# Substitutions in a minibinder against VirG

The target is the regulatory protein VirG from Alphaproteobacteria.

Target sequence: MPENSSQQRLLVVDDDKGLRETLADFFEIEGYAVAQAANVREARAHLTATEPDLMLLDINMPGGDGLTFAVEVRSRSAIPIIILSGKGAMVDRVVGLEVGADDYLAKPFELRELLARVRAVLRRAKPAEVQRAAEAASQKTARFSAFAFTPDQRALLGPDGTPIDLTGAEYNLMAAFIDRPNRVLSRDIIADLTRKDDWDAFDRSIDTLVSRLRRKLAVHADAAQLIQTVRGEGYVLAADVRWTAA

Starting binder sequence: MSEADRREEEELWQRHFREVEQAKADYAEWLRRNGGSGDDEEEFRKYHRRMLRAIFRYVKELKRLHERIAQ

The predicted pose of the binder on its target:
């Protein structure tokens, strides 16, 4: 019996049973209810029975009908779709333009990147009323090295409680690090995680963005070691992150 | 979740991350030496399977850890 009836539902459509089952296990650990479909026919049956909050759709299934199915679903439903695609930049561009998918991710992918994209897409799909009610009822704050980051308020506070002003891109970078503490994020992953509707800073290099965030945190001397460069690999938030209710 | 459980989960993730980064590095090195040969598709398939194996191993271990904590 679920203790919280607001559990979000995902539908995973992929013909690879091992991958499909592994993704279901992973997302269930992350708090989602997961339905599985091995093909378009099974996926359509799920959509008819209980509409998911988001569909992960492999377009490279045998039968070649994944892209046609994505177009069909988009024409009849507003559920978010993340397309999982095989190798090929040409395919990714054409799919993005023709289907109007909410996001896409090339195979092979990293699990944490997929999770971040699922979370981002679902956040954008929330009604404004539900978002406001969730903020009023409960707000989570991430605490690390005496800083306090409250994503729902887009707020970062220093150790003395004073606000630290972040640009949209700097905020997205901070959020990406907070969700993945002590994990090295490559420049490509950072670019993907910070590239959204607020991407007016996309033209800046990732190194410049990280440098600016570091500088804002470094006003407090203890912050100098928080975001570390891992030579040849990327950047890491080296901190114990603890979430508390606001 | 205990401090020991958090450390174990972090170690699983770090091991997975190193495995993934090694697979990416090995494929990038192969492309540097051999890109444009007739073997590009076969080598990509090997890389793809290696990444899937890393994912399967990590999620299996993560699931086992969470089931133990729930007991």
């Amino acid at each position: 019996m679920p203790e919280n009836s607001s559990q979000q539902r995902l539908l995973v459509v992929d013909d690879d049973k091992g991958l499909r089952e592994t993704l279901a296990d992973f997302f269930e650990i992350e708090g989602y209810a997961v339905a599985q479909a091995a093909n378009v026919r099974e996926a359509r049956a799920h959509l008819t029975a209980t509409e998911p909050d988001l569909m992960l759709l492999d377009i490279n299934m045998p039968g070649g009908d994944g892209l046609t199915f994505a177009v069909e679903v988009r024409s009849r439903s507003a559920i978010p779709i993340i397309i999982l695609s095989g190798k090929g930049a040409m395919v990714d561009r054409v799919v993005g333009l023709e289907v109007g998918a909410d996001d896409y991710l090339a195979k092979p992918f990293e699990l944490r990147e997929l999770l971040a994209r699922v979370r981002a897409v679902l956040r954008r799909a929330k009604p404004a009323e539900v978002q406001r009610a969730a903020e009023a009822a409960s707000q989570k704050t991430a605490r690390f090295s005496a800083f306090a980051f409250t994503p729902d308020q887009r707020a970062l506070l220093g150790p003395d409680g004073t606000p630290i002003d972040l640009t949209g891109a700097e905020y997205n970078l901070m959020a990406a690090f907070i969700d993945r503490p002590n994990r090295v994020l490559s420049r490509d992953i950072i670019a993907d995680l910070t590239r959204k509707d607020d991407w007016d800073a996309f033209d800046r290099s990732i190194d410049t963005l990280v440098s600016r965030l570091r500088r804002k945190l470094a006003v407090h001397a203890d912050a100098a070691q928080l975001i570390q460069t891992v030579r040849g690999e990327g950047y890491v938030l080296a901190a114990d992150v603890r979430w508390t209710a606001a | 979740m205990s401090e020991a459980d958090r450390r174990e989960e972090e170690e699983l993730w770090q091991r997975h991350f190193r495995e993934v980064e090694q697979a990416k590095a090995d494929y990038a090195e192969w492309l540097r030496r051999n890109g444009g040969s007739g073997d590009d598709e076969e080598e990509f398939r090997k890389y793809h399977r290696r990444m899937l194996r890393a994912i399967f191993r990590y999620v299996k271990e993560l699931k086992r850890l969470h089931e133990r904590i729930a007991q």

Nothing here is measured at the bench; every structure and every effect on binding is a computed prediction.

## Trial 1: F17W, E21F, L62M, K63E

Problem: On binder helix 1, Phe17 has no lasting target contact and Glu21 lies near the like-charged target Glu110. On helix 2, Leu62 rests on target Phe26 and Ile29, and Lys63 forms a salt bridge with target Asp25. Is this variant expected to bind the target less well than the starting design?

Solution: Yes, it is predicted to bind far less well, and the starting design remains the current lead. The variant cannot be placed reliably on the target. Repulsion between binder Glu63 and target Asp25 may contribute.

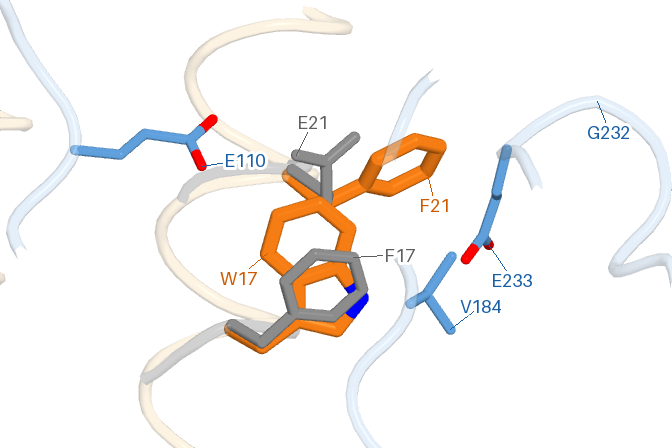
F17W and E21F overlaid on the earlier pose, with old side chains gray, new ones orange, and target residues, including Glu110, blue. Dashes in these pictures mark polar contacts in a single prediction; the text follows the consensus of the predictions, so the two can differ.

## Trial 2: Y47Q, L52F, F56W, K63D

Problem: Along binder helix 2, Tyr47 touches target Pro108, Leu52 meets target Leu19, Phe56 covers target Gly18, Leu19 and Thr22, and Lys63 pairs with target Asp25. Does replacing them compromise predicted binding?

Solution: Yes, predicted binding is severely compromised, and the set is dropped. No dependable pose emerges. Again an acid replaces the partner of target Asp25, though the larger rings could also crowd the interface.

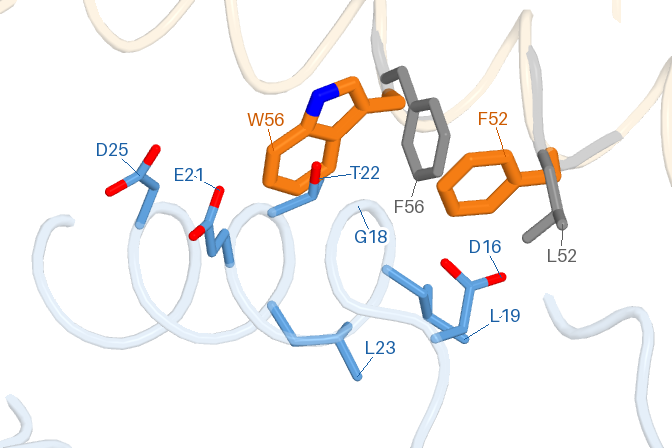
F56W and L52F overlaid on the earlier pose, with target Gly18, Leu19 and Thr22.

## Trial 3: E10D, Q14E

Problem: Binder Glu10 and Gln14, on helix 1, make no persistent target contact. Should this variant be considered a downgrade?

Solution: No, it is predicted to be essentially a lateral move, and the current lead stays. Neither new side chain engages the target steadily, which probably explains the tolerance.

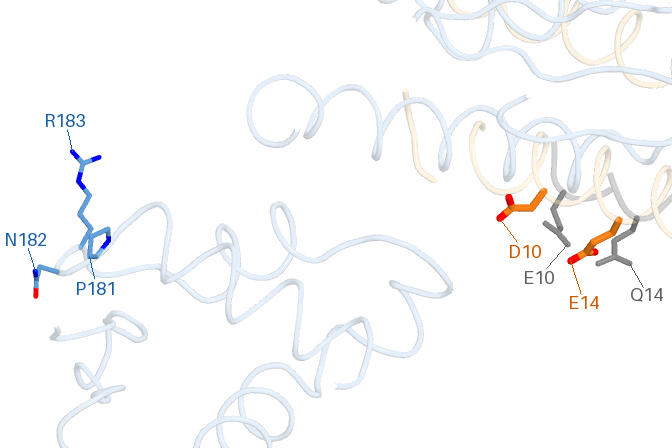
E10D and Q14E, with target Pro181, Asn182 and Arg183.

## Trial 4: I55L, V59Q, L62F, H66Y

Problem: Binder Ile55 contacts target Phe109 and Leu111, while Val59 contacts target Thr22, Asp25 and Phe26. Farther along helix 2, Leu62 touches target Phe26 and shares target Ile29 with binder His66. Is modelled binding diminished in this variant?

Solution: Yes, modelled binding is greatly diminished, and the variant is discarded. Its position on the target is uncertain. Polar glutamine may fit poorly in valine's compact site, but its effect is not isolated.

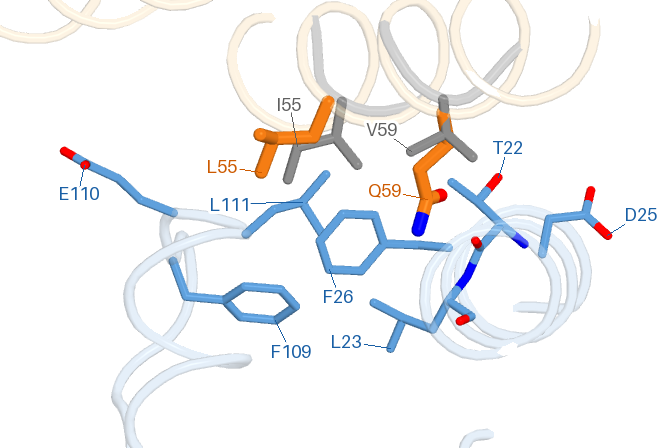
V59Q and I55L overlaid on the earlier pose, with target Thr22, Phe26, Phe109 and Leu111.

## Trial 5: H48V, M51L, F56W, K63Q

Problem: Binder His48 and Met51 lie against target Pro108, with His48 also reaching target Lys107. Binder Phe56 covers the target helix around Leu19, and binder Lys63 pairs with target Asp25. How would these substitutions change predicted engagement?

Solution: They weaken predicted engagement sharply and are not kept. With no trustworthy pose, lost loop packing and a missing salt bridge are only possible causes.

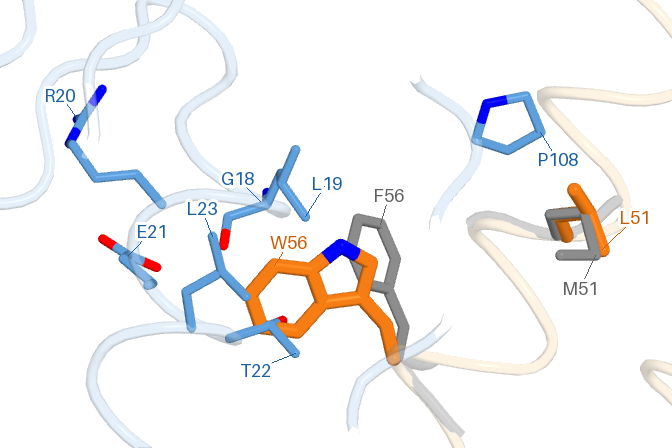
F56W and M51L overlaid on the earlier pose, with target Leu19, Thr22 and Pro108.

## Trial 6: F44Q, F56S, Y58Q, V59Y

Problem: On binder helix 2, Phe44 touches target Lys87 and Pro108, and Tyr58 touches target Leu111. Binder Phe56 and Val59 sit around target Thr22. If these substitutions were made, would predicted binding suffer?

Solution: Yes, binding is expected to suffer badly, so the current lead stands. No clear bound arrangement is found. Removing three aromatic rings plausibly strips away packing, while tyrosine may be too large for position 59.

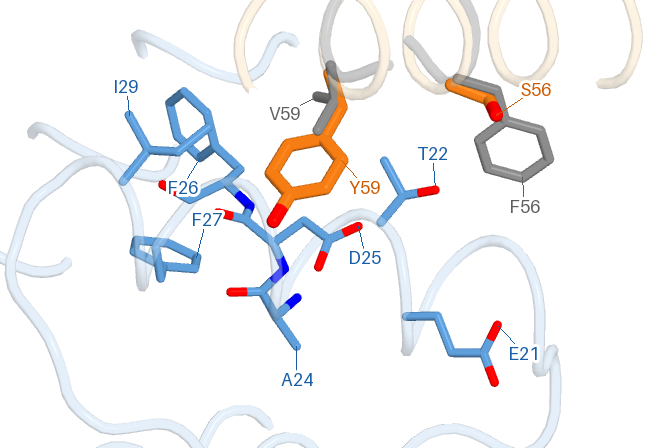
V59Y and F56S overlaid on the earlier pose, with target Thr22, Asp25 and Phe26.

## Trial 7: W13D, F56W

Problem: Binder Trp13, on helix 1, leans on target Arg112, and binder Phe56 covers target Gly18, Leu19 and Thr22. Is this variant expected to bind less well than the current lead?

Solution: No, it is predicted to bind better, and it becomes the current lead. Yet Asp13 only grazes target Arg112, and Trp56 only grazes target Thr22. An acid near arginine may be favorable, but the contacts do not explain the gain.

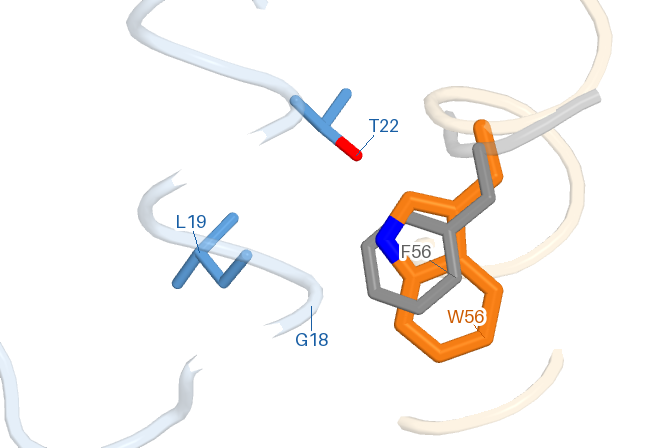
F56W, with target Gly18, Leu19 and Thr22.

## Trial 8: F44Y, L52M, I55L, L62Y

Problem: In the current lead, Phe44 touches target Lys87 and Pro108, Leu52 brushes target Asp16 and Leu19, Ile55 meets target Leu111, and Leu62 meets target Phe26 and Ile29. Do these substitutions compromise predicted binding?

Solution: Yes, predicted binding is heavily compromised, and none is kept. Tyr44 hydrogen-bonds to the target backbone at Lys87 and Lys107, and binder Tyr62 to target Glu30. Binder Met52 reaches target Pro108, and Leu55 adds target Thr22 and Phe109. However, the binder shifts, its Val59 leaving target Asp25 and its Lys63 meeting target Ile29. The added contacts may come with a poorer overall fit.

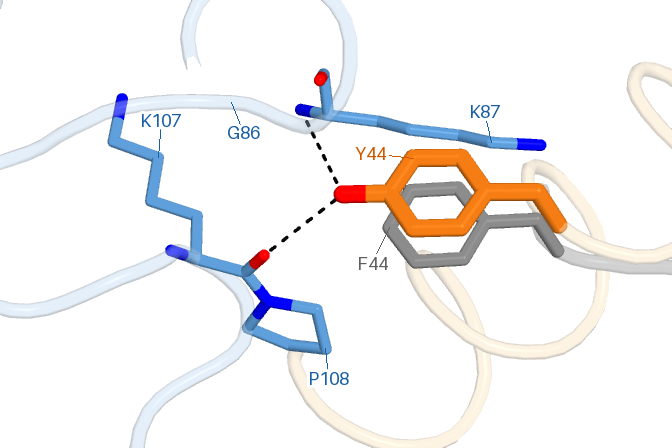
F44Y, with target Lys87, Lys107 and Pro108.

## Trial 9: L62T

Problem: Binder Leu62 nestles against target Phe26 and Ile29. Should threonine here be considered a downgrade?

Solution: Yes, a large predicted downgrade, so leucine stays. This substitution alone leaves no reliable pose. Threonine is probably too short to cover the patch, and its branching near the backbone suits a helix poorly.

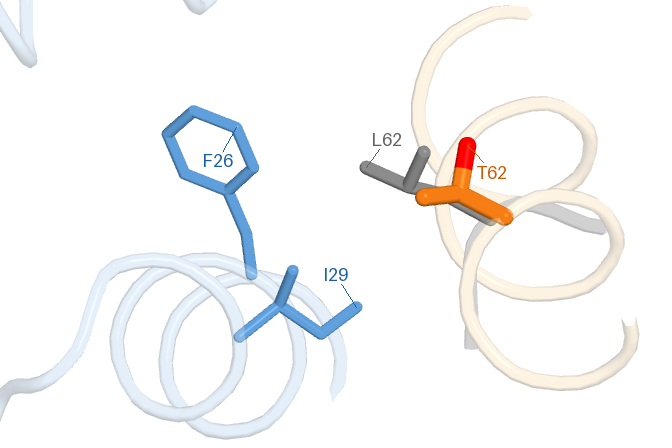
L62T, with target Phe26 and Ile29.

## Trial 10: D40G, Y47F

Problem: On helix 2 of the current lead, Asp40 forms a salt bridge with target Lys87, and Tyr47 rests on target Pro108. Is computed binding diminished in this variant?

Solution: Yes, computed binding is much diminished, and the pair is rejected. Phe47 still touches target Pro108, but Gly40 loses the salt bridge. That loss, glycine's flexibility or the missing tyrosine hydroxyl could be responsible.

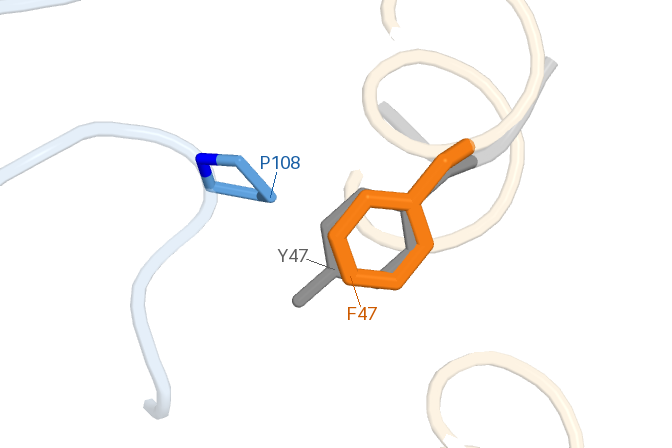
Y47F, with target Pro108.

## Trial 11: I55M

Problem: Binder Ile55, midway along helix 2, contacts target Leu111. How would methionine change predicted engagement?

Solution: It strengthens predicted engagement and joins the current lead. Met55 reaches target Leu19, Thr22, Phe109 and Leu111. Its longer, flexible side chain appears to span the target's helix and neighboring loop, outweighing the loss of the bridge between binder Asp40 and target Lys87.

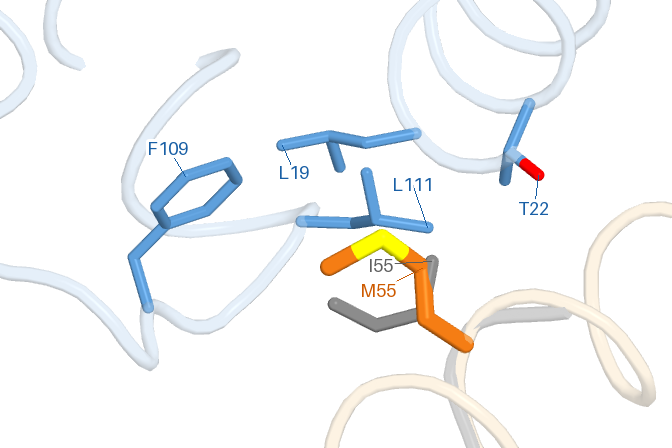
I55M, with target Leu19, Thr22, Phe109 and Leu111.

## Trial 12: K24M, E41S

Problem: Lys24 on binder helix 1 forms a salt bridge with target Glu110, while Glu41 on helix 2 skims target Lys87. If both were replaced, would predicted binding suffer?

Solution: Yes, binding is predicted to suffer, and neither change is retained. Met24 hardly reaches target Glu110, and Ser41 has no stable contact. Losing the charge pair is the likely cost, even though binder Glu21 no longer sits close to target Glu110.

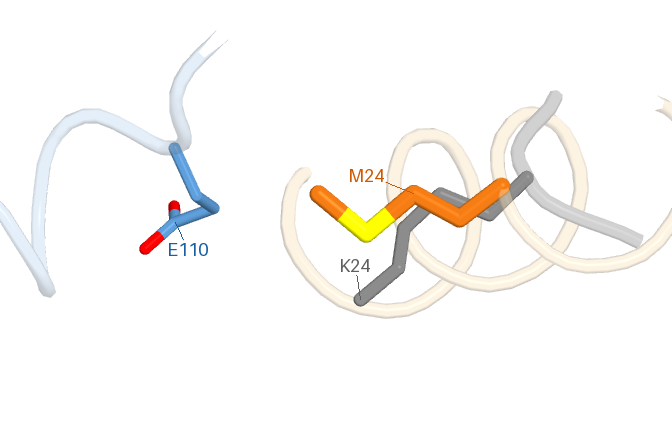
K24M, with target Glu110.

## Trial 13: D13S, F44Y, Y47F, Y58L

Problem: In the current lead, target Arg112 takes a salt bridge from binder Asp13 and a hydrogen bond from binder Tyr58, which also touches target Leu111. Binder Phe44 and Tyr47 both meet target Pro108. Is this variant expected to bind the target less well?

Solution: Yes, it is predicted to bind much less well, and the current lead holds. Both links to target Arg112 vanish, and Leu58 scarcely touches target Leu111. Binder Lys24 loses target Glu110, and binder Leu62 loses target Ile29. Phe47 keeps its packing, but new hydrogen bonds from binder Tyr44 to the target backbone and from binder His16 to target Glu110 apparently cannot compensate.

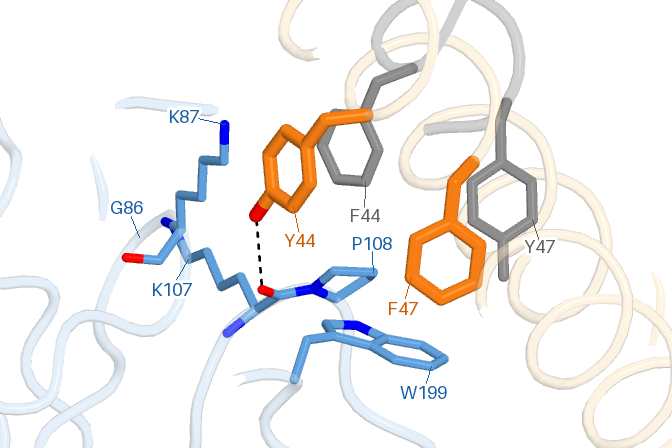
F44Y and Y47F, with target Lys87, Lys107 and Pro108.

## Trial 14: D13W

Problem: Binder Asp13 pairs with target Arg112. Does restoring tryptophan compromise predicted binding?

Solution: No, predicted binding is about the same, and Asp13 stays. Trp13 lies against target Arg112, while binder Tyr58 loses its hydrogen bond to that residue and binder Phe44 leaves target Lys87. Packing and charge pairing seem roughly interchangeable at position 13.

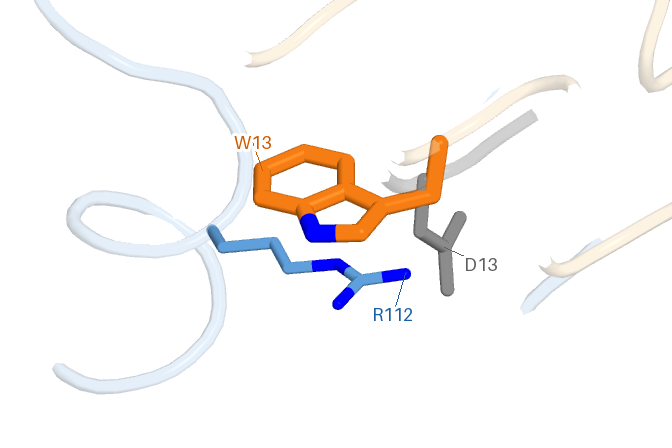
D13W, with target Arg112.

## Trial 15: D40E, L52Q, W56F, L62R

Problem: Binder Asp40 now has no steady partner, Leu52 brushes target Asp16 and Leu19, Trp56 grazes target Thr22, and Leu62 rests on target Phe26 and Ile29. Should this variant be considered a downgrade?

Solution: No, it is a predicted upgrade and becomes the current lead. Gln52 hydrogen-bonds to target Asp16, and Phe56 again covers target Gly18, Leu19 and Thr22. Arg62 touches target Ile29 and forms a salt bridge with target Glu30, as suits a long carbon stem with a charged tip. Glu40 finds no steady partner, and binder Asp13 and Tyr58 lose their bonds to target Arg112. The new contacts likely outweigh those losses, but no single substitution can be credited.

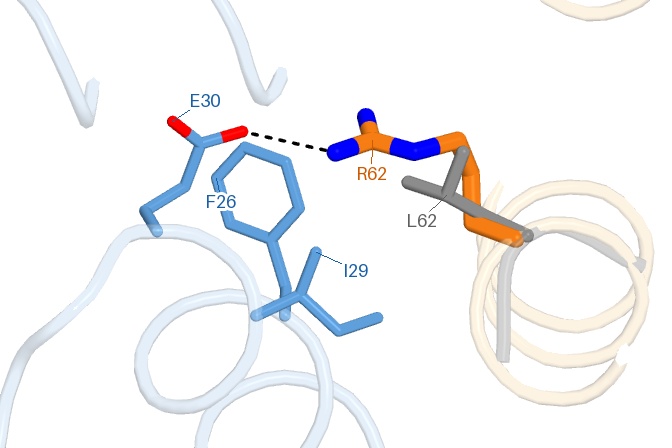
L62R, with the old binder overlaid on the new pose beside target Phe26, Ile29 and Glu30.

## The final design and what VirG wants

The best design carries W13D, D40E, L52Q, I55M and L62R. It is predicted to bind far better than the start, with a confidently modelled interface.

Final binder sequence: MSEADRREEEELDQRHFREVEQAKADYAEWLRRNGGSGDEEEEFRKYHRRMQRAMFRYVKERKRLHERIAQ

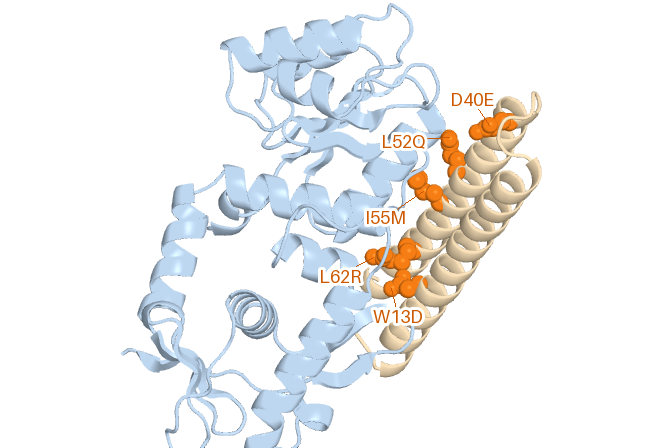
The final complex, with the target pale blue, the binder pale orange and side chains that differ from the start as orange spheres.

The predictions favor an interface carried mainly by binder helix 2. At its center, flexible, nonpolar Met55 spans target Leu19, Thr22, Phe109 and Leu111, the only gain traced to a single substitution. Around it sit the binder's aromatic Phe56 and Tyr58 and compact Val59, while its Phe44, Tyr47, His48 and Met51 gather around target Pro108.

At the edges, the predictions favor complementary polar side chains: Lys24 for target Glu110, Gln52 for target Asp16, Arg62 for target Glu30 and Lys63 for target Asp25, although the evidence for each comes from combined substitutions. Binder position 13 accepts aspartate or tryptophan.

They disfavor threonine at binder position 62, which seems to need enough length to reach target Ile29. They also disfavor combinations that remove Lys24 or Lys63, enlarge Val59 or strip away the aromatic rings. Extra hydrogen bonds, such as those from binder Tyr44, do not ensure better predicted binding when the surrounding fit is disturbed.